Redesigning a nanobody against methionine–tRNA ligase

A methionine, with its flexible, sulfur-bearing side chain, lies among the leucines of this site on a methionine–tRNA ligase from candidate-phyla bacteria. The site also offers lysines, an arginine and acidic residues, so a binder must suit both oily and charged surfaces.

Target sequence: MISIDEFKKTELKVGKVLKVEEIEGLDKLYKLTVDLGEEKPRTILAGVKQFLKPKDLKNKNIVVVANLEPKEVRGVLSEGMLLAAEDEKGQPTLISPVAKVSPGTVIR

Starting nanobody: QVQLVESGGGLVQPRGSLRLSCAASGFTFTILSISWYRQAPGKEREMVSTIDLGTGETNYSDSVKGRFTISRDNAKNTVYLHMNSLKPEDTAVYYCNADTLHFGPWGQGTQVTVSS

In silico complex, binder last:
């Protein structure tokens, strides 16, 4: 069990996927450009490439862990983590708001 | 959460063979590569072999090149280490490690003992 104060340390936000790019030599990762309601969009790497097509992501709202330590892969800095559920076949399913909300909307 | 379970270790004679298994479960689509490491008594843990699960690209330490082969079965979410021409120096606990984008879980290890 965790306390509510421990949970509150995690910053979850709605992000809007603006662009989906491939990185040469990284067959499992997309490079996402994500609007989080900040001055500039963020770059976020997502390990869903083998299961989702760019059209399944582009212009979609997603849930982002916005306060993770950045991680660099092949010179690309990832500034957050896309959240997904795992279905019964072990495949990723995106998590999104049921109704429209603005990029950067806080999730609690 | 990704979990890794090693199996297949045991006692083997010199020049014998073993196949180790690293079975992954839970959020396995997040795994970018799987590596085998080993640790002999009194020594530091050292890399043995790595496989990139996206490209299939493999790497081996110099001490095992030509003797060990790393492979995968994506349908079973399992990576194998086929060890041939085993030597007493290969005696160690063998661990698999998964590199995901945000963390790198380890298995519990499986003992390999090569004796004469």
């Amino acid at each position: 069990m965790i306390s509510i104060d421990e949970f509150k340390k995690t910053e979850l936000k709605v992000g809007k996927v603006l662009k989906v790019e491939e990185i040469e030599g990284l067959d499992k990762l997309y490079k996402l450009t994500v609007d989080l309601g900040e001055e500039k969009p963020r770059t976020i790497l997502a390990g869903v490439k083998q299961f989702l097509k760019p059209k399944d992501l582009k212009n979609k709202n997603i849930v982002v862990v916005a306060n993770l330590e950045p991680k660099e892969v092949r010179g690309v800095l990832s500034e957050g983590m896309l959240l997904a559920a795992e279905d019964e076949k072990g495949q990723p399913t995106l998590i999104s708001p049921v109704a429209k909300v603005s990029p950067g909307t806080v999730i609690r | 959460q990704v979990q890794l379970v090693e199996s297949g270790g045991g006692l083997v004679q010199p020049r014998g063979s073993l196949r180790l298994s690293c079975a992954a479960s839970g959020f396995t689509f997040t795994i970018l590569s799987i590596s085998w490491y080993r640790q002999a008594p009194g020594k530091e843990r050292e890399m043995v072999s790595t496989i990139d699960l996206g490209t299939g690209e493999t790497n081996y330490s110099d001490s095992v090149k030509g003797r060990f082969t790393i492979s995968r079965d994506n349908a079973k979410n399992t990576v194998y280490l086929h060890m041939n021409s085993l030597k007493p120096e290969d005696t160690a606990v063998y661990y698999c490690n998964a590199d995901t984008l945000h963390f790198g879980p380890w298995g519990q290890g499986t003992q390999v003992t090569v004796s004469s």

All structures and changes in binding described here are computed predictions, not experimental observations. Residues are numbered sequentially along each chain, without an antibody numbering scheme, and belong to the nanobody unless marked as the target's. Of its binding loops, CDR1 and CDR3 make the main starting contacts.

Candidate 1. Binding after Phe27 to Glu in CDR1 and Leu101 to Arg in CDR3 is predicted to be weaker. Originally, Phe27 rests against target Glu86 and Leu101 against target Leu45. The candidate cannot be placed reliably, but an acid beside an acid and a charge against a leucine are both plausible liabilities. The starting design stays.

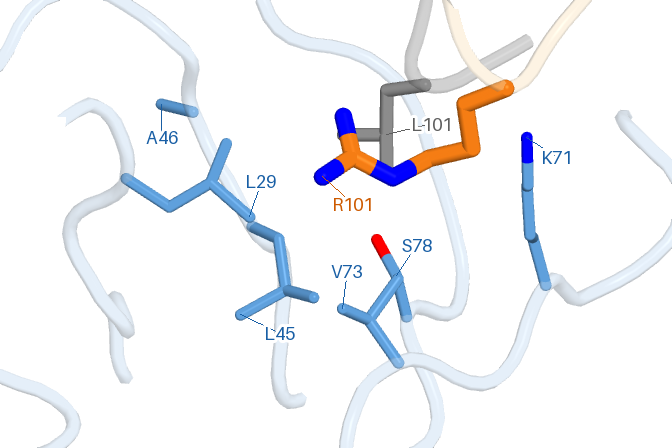
Leu101 to Arg is overlaid on the earlier pose near target Leu45, Lys71 and Val73, with the old side chain gray, the new one orange and target residues blue. The close-ups each come from a single predicted structure, whose polar contacts are dashed; the discussion ignores those that don't recur across predictions.

Candidate 2. With Ile31 to Val in CDR1, Gly54 to Asp in CDR2 and His102 to Tyr in CDR3, the predicted hold on the target is about unchanged. Val31 keeps a backbone hydrogen bond to target Lys28. Asp54 adds hydrogen bonds to the target backbone at Asp27 and Lys28, as Tyr102 does at target Gly80. Repulsion between Asp54 and target Asp27 may offset these gains. None of the substitutions is kept.

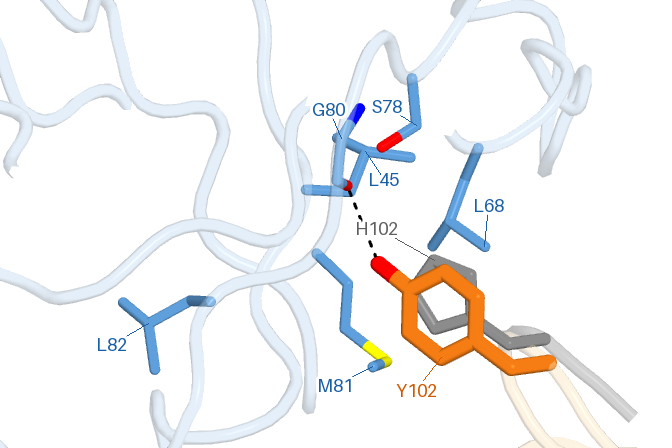
His102 to Tyr is shown with target Leu68, Gly80 and Met81.

Candidate 3. Phe29 to Trp, Leu53 to Phe and Gly54 to Asp together seem to help predicted binding. In CDR1, the larger Trp29 retains target Phe51 and Pro92, reaches target Gly47 and Val48, and hydrogen-bonds to target Glu86, which a phenyl ring cannot do. In CDR2, Phe53 settles against target Lys28, and Asp54 again bonds to that loop's backbone. Fuller packing may explain the gain, though no substitution is tested alone. This becomes the best design so far.

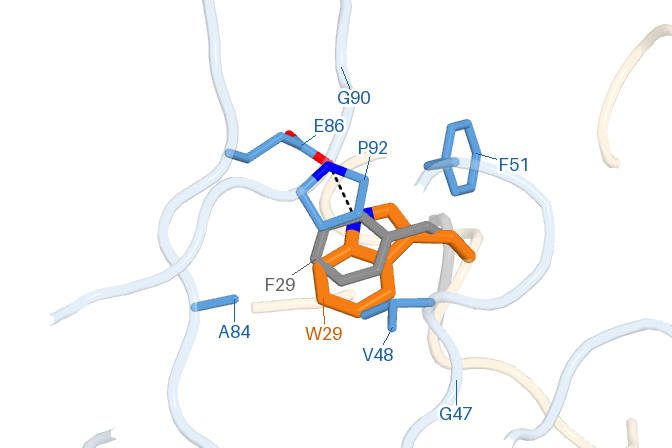
Phe29 to Trp is shown with target Val48, Phe51, Glu86 and Pro92.

Candidate 4. Trp29 to Phe, Leu101 to Trp and His102 to Phe are evaluated for their effect on binding, and the prediction is strongly unfavorable. No dependable complex emerges. Phenylalanine cannot make the Trp29 hydrogen bond, but the starting design tolerates it. Suspicion therefore also falls on CDR3, where tryptophan may be too bulky beside target Leu45. The candidate is dropped.

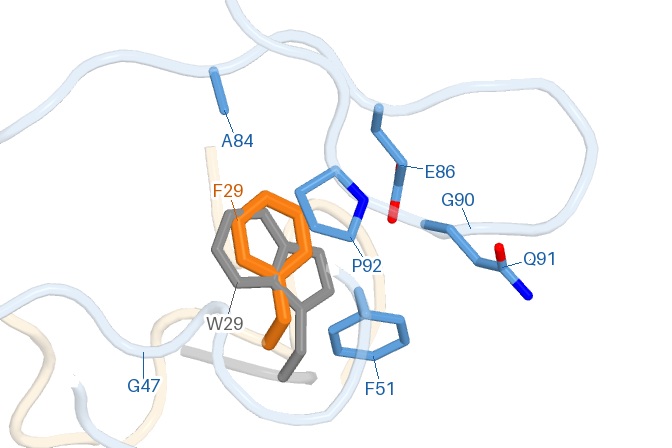
Trp29 to Phe is shown with target Phe51, Glu86 and Pro92.

Candidate 5. Binding after His102 to Tyr and Phe103 to Asp, both in CDR3, is computed to be stronger. Tyr102 keeps contact with target Met81 but not target Leu68, while Asp103 gives up the methionine and only grazes target Lys71. In CDR1, Leu32 gains target Val73. An acid may suit the nearby lysine, but the contacts do not clearly explain the gain. Both substitutions are carried forward.

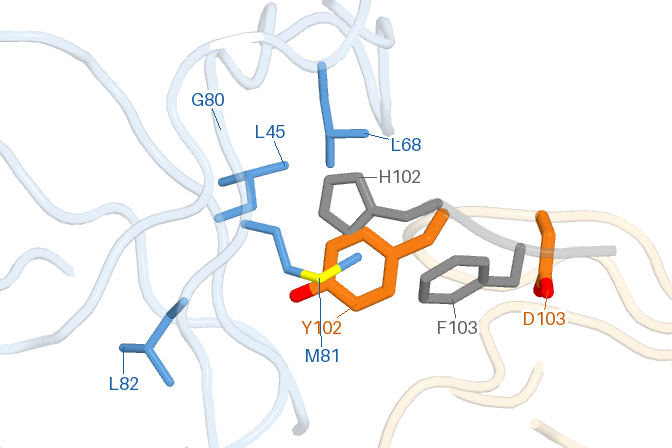
His102 to Tyr and Phe103 to Asp are shown with target Leu68 and Met81.

Candidate 6. With Thr55 to Asn in CDR2, Leu101 to Glu and Tyr102 to Glu, the modelled hold loosens sharply. In the best design so far, Thr55 skims the target, Leu101 meets target Leu29 and Ala46, and Tyr102 covers target Met81. The new arrangement is uncertain, but stripping water from carboxylates to set them on these nonpolar surfaces is probably costly. Nothing is kept.

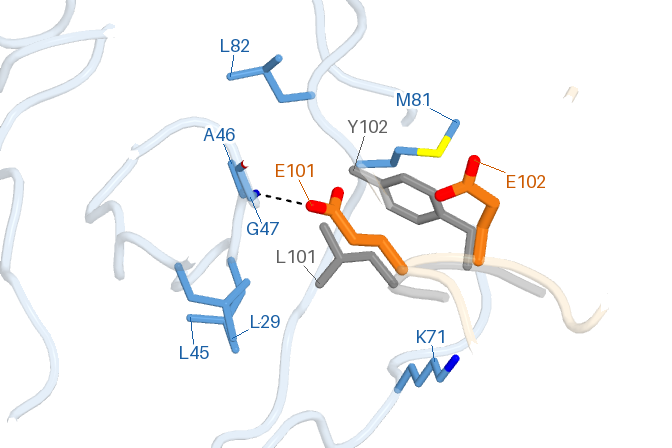
Leu101 to Glu and Tyr102 to Glu are shown with target Leu29, Ala46 and Met81.

Candidate 7. Thr100 to Glu and Leu101 to Phe, in CDR3, seem to hurt predicted binding. Thr100 makes a backbone hydrogen bond to target Lys71, whereas Glu100 finds no lasting partner. Phe101 trades target Leu29 and Ala46 for target Leu45, Lys71, Val73 and Ser78. The ring may shift the loop at the expense of that bond, so wider contact need not mean better fit. The pair is set aside.

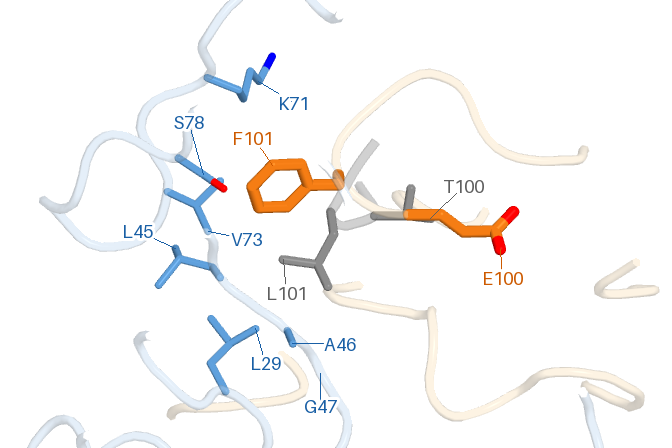
Leu101 to Phe and Thr100 to Glu are shown with target Leu45, Lys71 and Val73.

Candidate 8. For Trp29 to Arg, Phe53 to Leu and Asp103 to Tyr, the computed effect on binding is strongly unfavorable. Beforehand, Trp29 lies among target Val48, Phe51, Ala84 and Pro92, Phe53 leans on target Lys28, and Asp103 is peripheral. The candidate has no trustworthy placement and is discarded. Arginine may be a poor match for the largely nonpolar surroundings of Trp29, although the other substitutions could contribute.

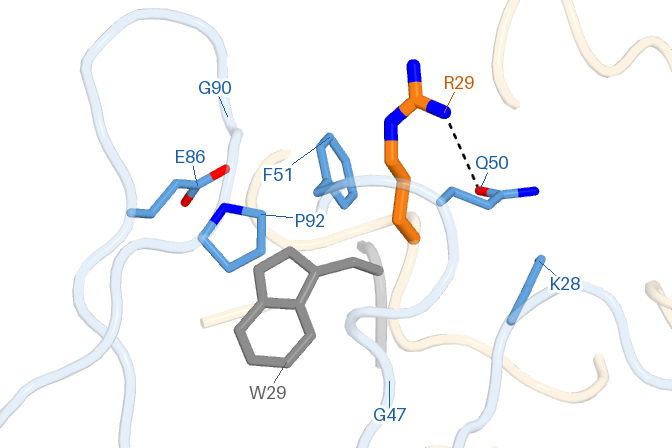
Trp29 to Arg is shown with target Phe51, Glu86 and Pro92.

Candidate 9. Binding after Gly26 to His in CDR1, Trp29 to Tyr and Thr100 to Tyr is expected to be much weaker. The new contacts are unresolved. Tyrosine may not reproduce the packing of Trp29 and its bond to target Glu86. Added bulk could also disturb CDR1 at Gly26, which hardly meets the target, or the Thr100 bond to target Lys71. The best design so far stands.

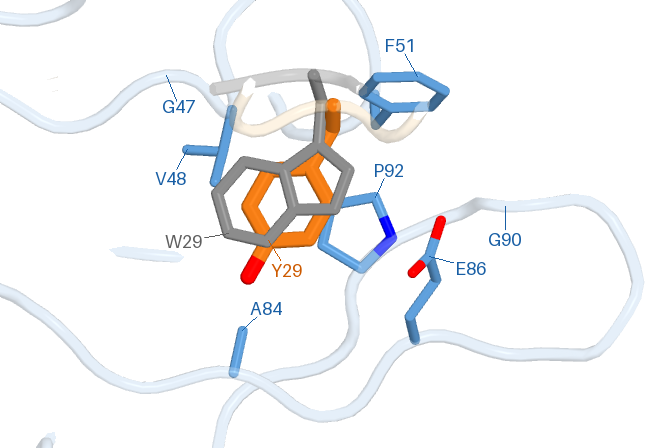
Trp29 to Tyr is shown with target Val48, Phe51 and Glu86.

Candidate 10. With Ile31 to Thr, Leu32 to Asp and Leu101 to Phe, the predicted hold loosens greatly. Ile31 only brushes target Lys28, but Leu32 sits against target Leu29 and Val73, an unlikely home for a short acid. Candidate 7 still forms a defined complex with Phe101 and this one does not, which casts suspicion on the CDR1 substitutions. None is adopted.

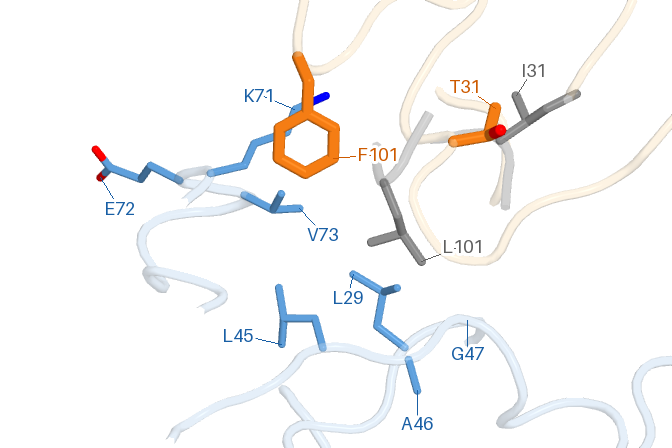
Leu101 to Phe and Ile31 to Thr are overlaid on the earlier pose near target Leu29, Leu45 and Val73.

Candidate 11. Thr30 to Ile, Thr55 to Lys and Asp99 to Glu, one in each loop, appear to help modelled binding. Like the threonine before it, Ile30 has no stable contact. Lys55 reaches target Arg74 and lies against it despite their like charges, while the longer Glu99 moves its salt bridge from target Lys71 to that arginine, perhaps easing the repulsion. Trp29 loses some packing, but Ile31 and Asp54 gain backbone hydrogen bonds to target Lys28 and Asp27, respectively. The whole set is carried forward.

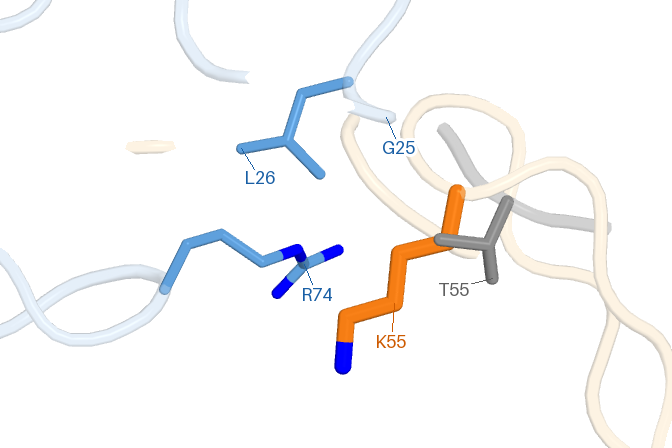
Thr55 to Lys is shown with target Gly25, Leu26 and Arg74.

Candidate 12. Phe27 to Ala, Thr28 to Val and Ile31 to Val, all in CDR1, are evaluated together, and the predicted effect is roughly neutral. Ala27 loses only glancing contact with target Ala84 and Glu86, and position 28 remains marginal. Val31 preserves its backbone bond to target Lys28, although Trp29 loses its own. The replaced side chains apparently contribute little here, and the best design so far is retained.

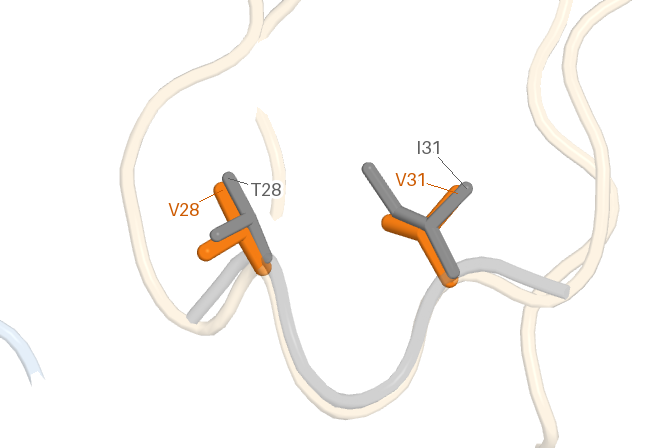
Ile31 to Val and Thr28 to Val are shown, with no target residue near enough to draw.

Candidate 13. Binding after Leu32 to Ile, Asp52 to Thr and Thr100 to Arg is predicted to be far weaker. No convincing complex results, and the candidate is dropped. Threonine cannot replace the CDR2 salt bridge from Asp52 to target Arg74. In addition, Arg100 may repel target Lys71, and isoleucine's different branching may fit poorly against target Leu29.

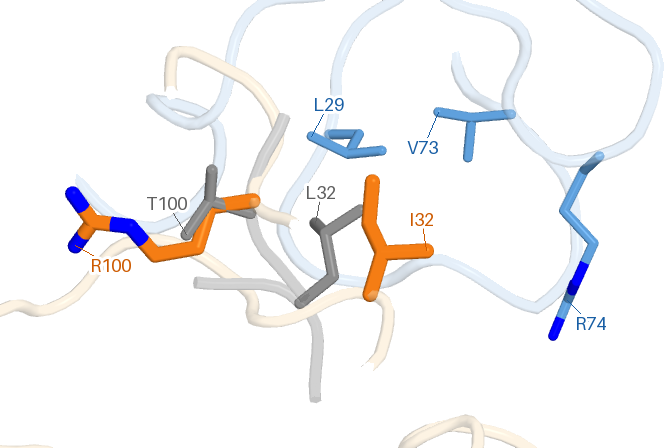
Leu32 to Ile and Thr100 to Arg are shown with target Leu29, Val73 and Arg74.

Candidate 14. With Ile31 to Tyr, Leu32 to Asp and Tyr102 to Asp, the computed hold loosens severely. Acids replace the side chains covering target Leu29 and Met81, and a large ring arrives where the backbone bonds to target Lys28. Lost hydrophobic packing is a likely cause, though the new geometry is undetermined. These substitutions go no further.

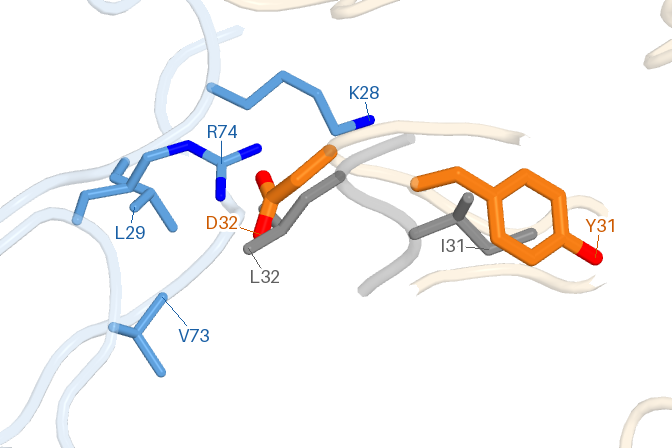
Leu32 to Asp and Ile31 to Tyr are overlaid on the earlier pose near target Lys28, Leu29 and Arg74.

Candidate 15. Ile31 to Leu, Leu32 to Glu and Lys55 to Ser seem to hurt predicted binding badly. Leu32 and Lys55 both lie against target Arg74 beforehand, and although glutamate might pair with that arginine, no reliable binding mode appears. Every candidate that alters Leu32 fares much worse, even with isoleucine, suggesting that shape matters as well as hydrophobicity, though each carries other substitutions. Nothing is retained.

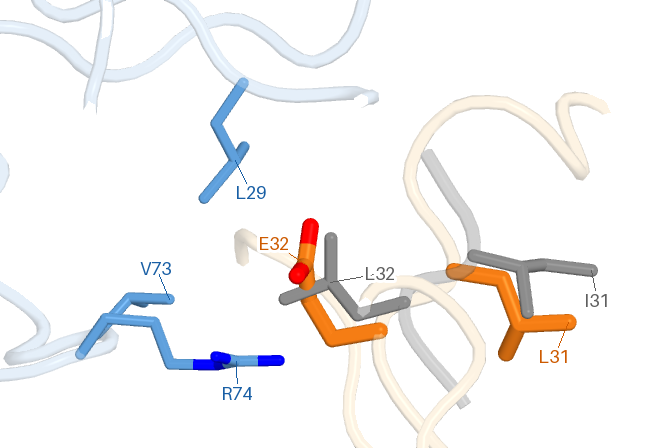
Leu32 to Glu and Ile31 to Leu are shown with target Leu29, Val73 and Arg74.

Candidate 16. For Gly26 to Ile and Phe27 to Ala in CDR1, with Gly104 to Ser in CDR3, the predicted effect on binding is favorable. The old residues touch the target lightly at most, and the new ones make no persistent contact, so any benefit is probably indirect. Trp29 regains target Val48 and Ala84 while losing target Phe51, and a backbone bond to target Lys28 passes from Trp29 to Thr28, suggesting that CDR1 resettles. All three substitutions are kept.

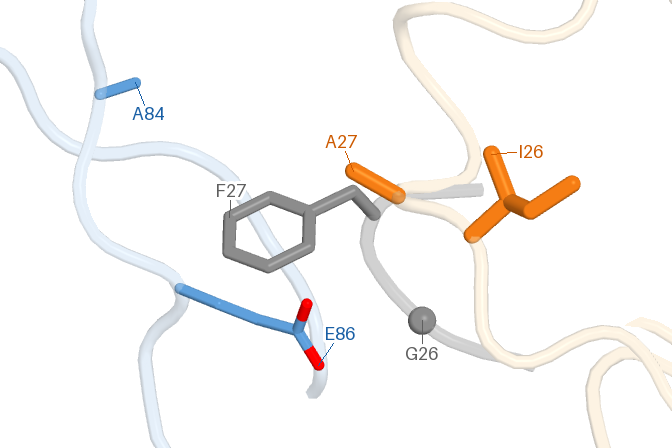
Phe27 to Ala and Gly26 to Ile are shown with target Ala84 and Glu86.

Candidate 16, which inherits the substitutions of candidates 3, 5 and 11, is the best overall. It is predicted to bind far better than the starting design, with a confidently modelled interface.

Final nanobody: QVQLVESGGGLVQPRGSLRLSCAASIATWIILSISWYRQAPGKEREMVSTIDFDKGETNYSDSVKGRFTISRDNAKNTVYLHMNSLKPEDTAVYYCNAETLYDSPWGQGTQVTVSS

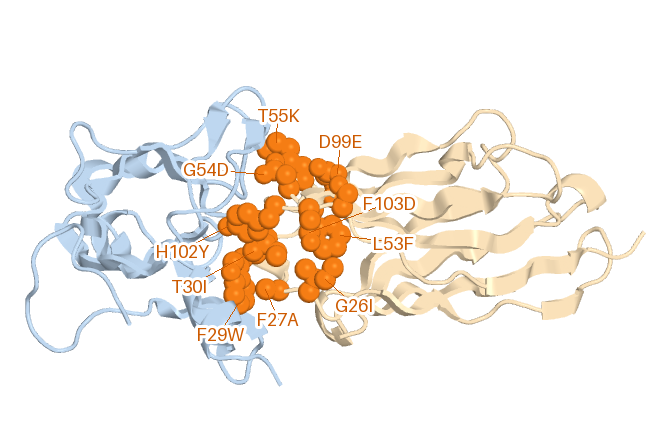
The final complex is shown with the target pale blue, the binder pale orange and side chains that differ from the start as orange spheres.

The predictions favor hydrophobic anchors: Trp29 against target Val48, Ala84 and Pro92, Leu32 against target Leu29 and Val73, Leu101 against target Leu45 and Val73, and Tyr102 against target Leu68 and Met81. Around these they favor complementary charges, with Asp52, Glu99 and Lys55 pairing with target Arg74, Lys71 and Asp27, respectively. The target's Lys28 loop is held by the Phe53 ring and by hydrogen bonds from Thr28, Ile31 and Asp54. Because the substitutions come in groups, individual preferences remain inferences, but the predictions argue against replacing Trp29 or Leu32, placing charges or large rings at 101, putting acids at 102, or giving up the Asp52 salt bridge.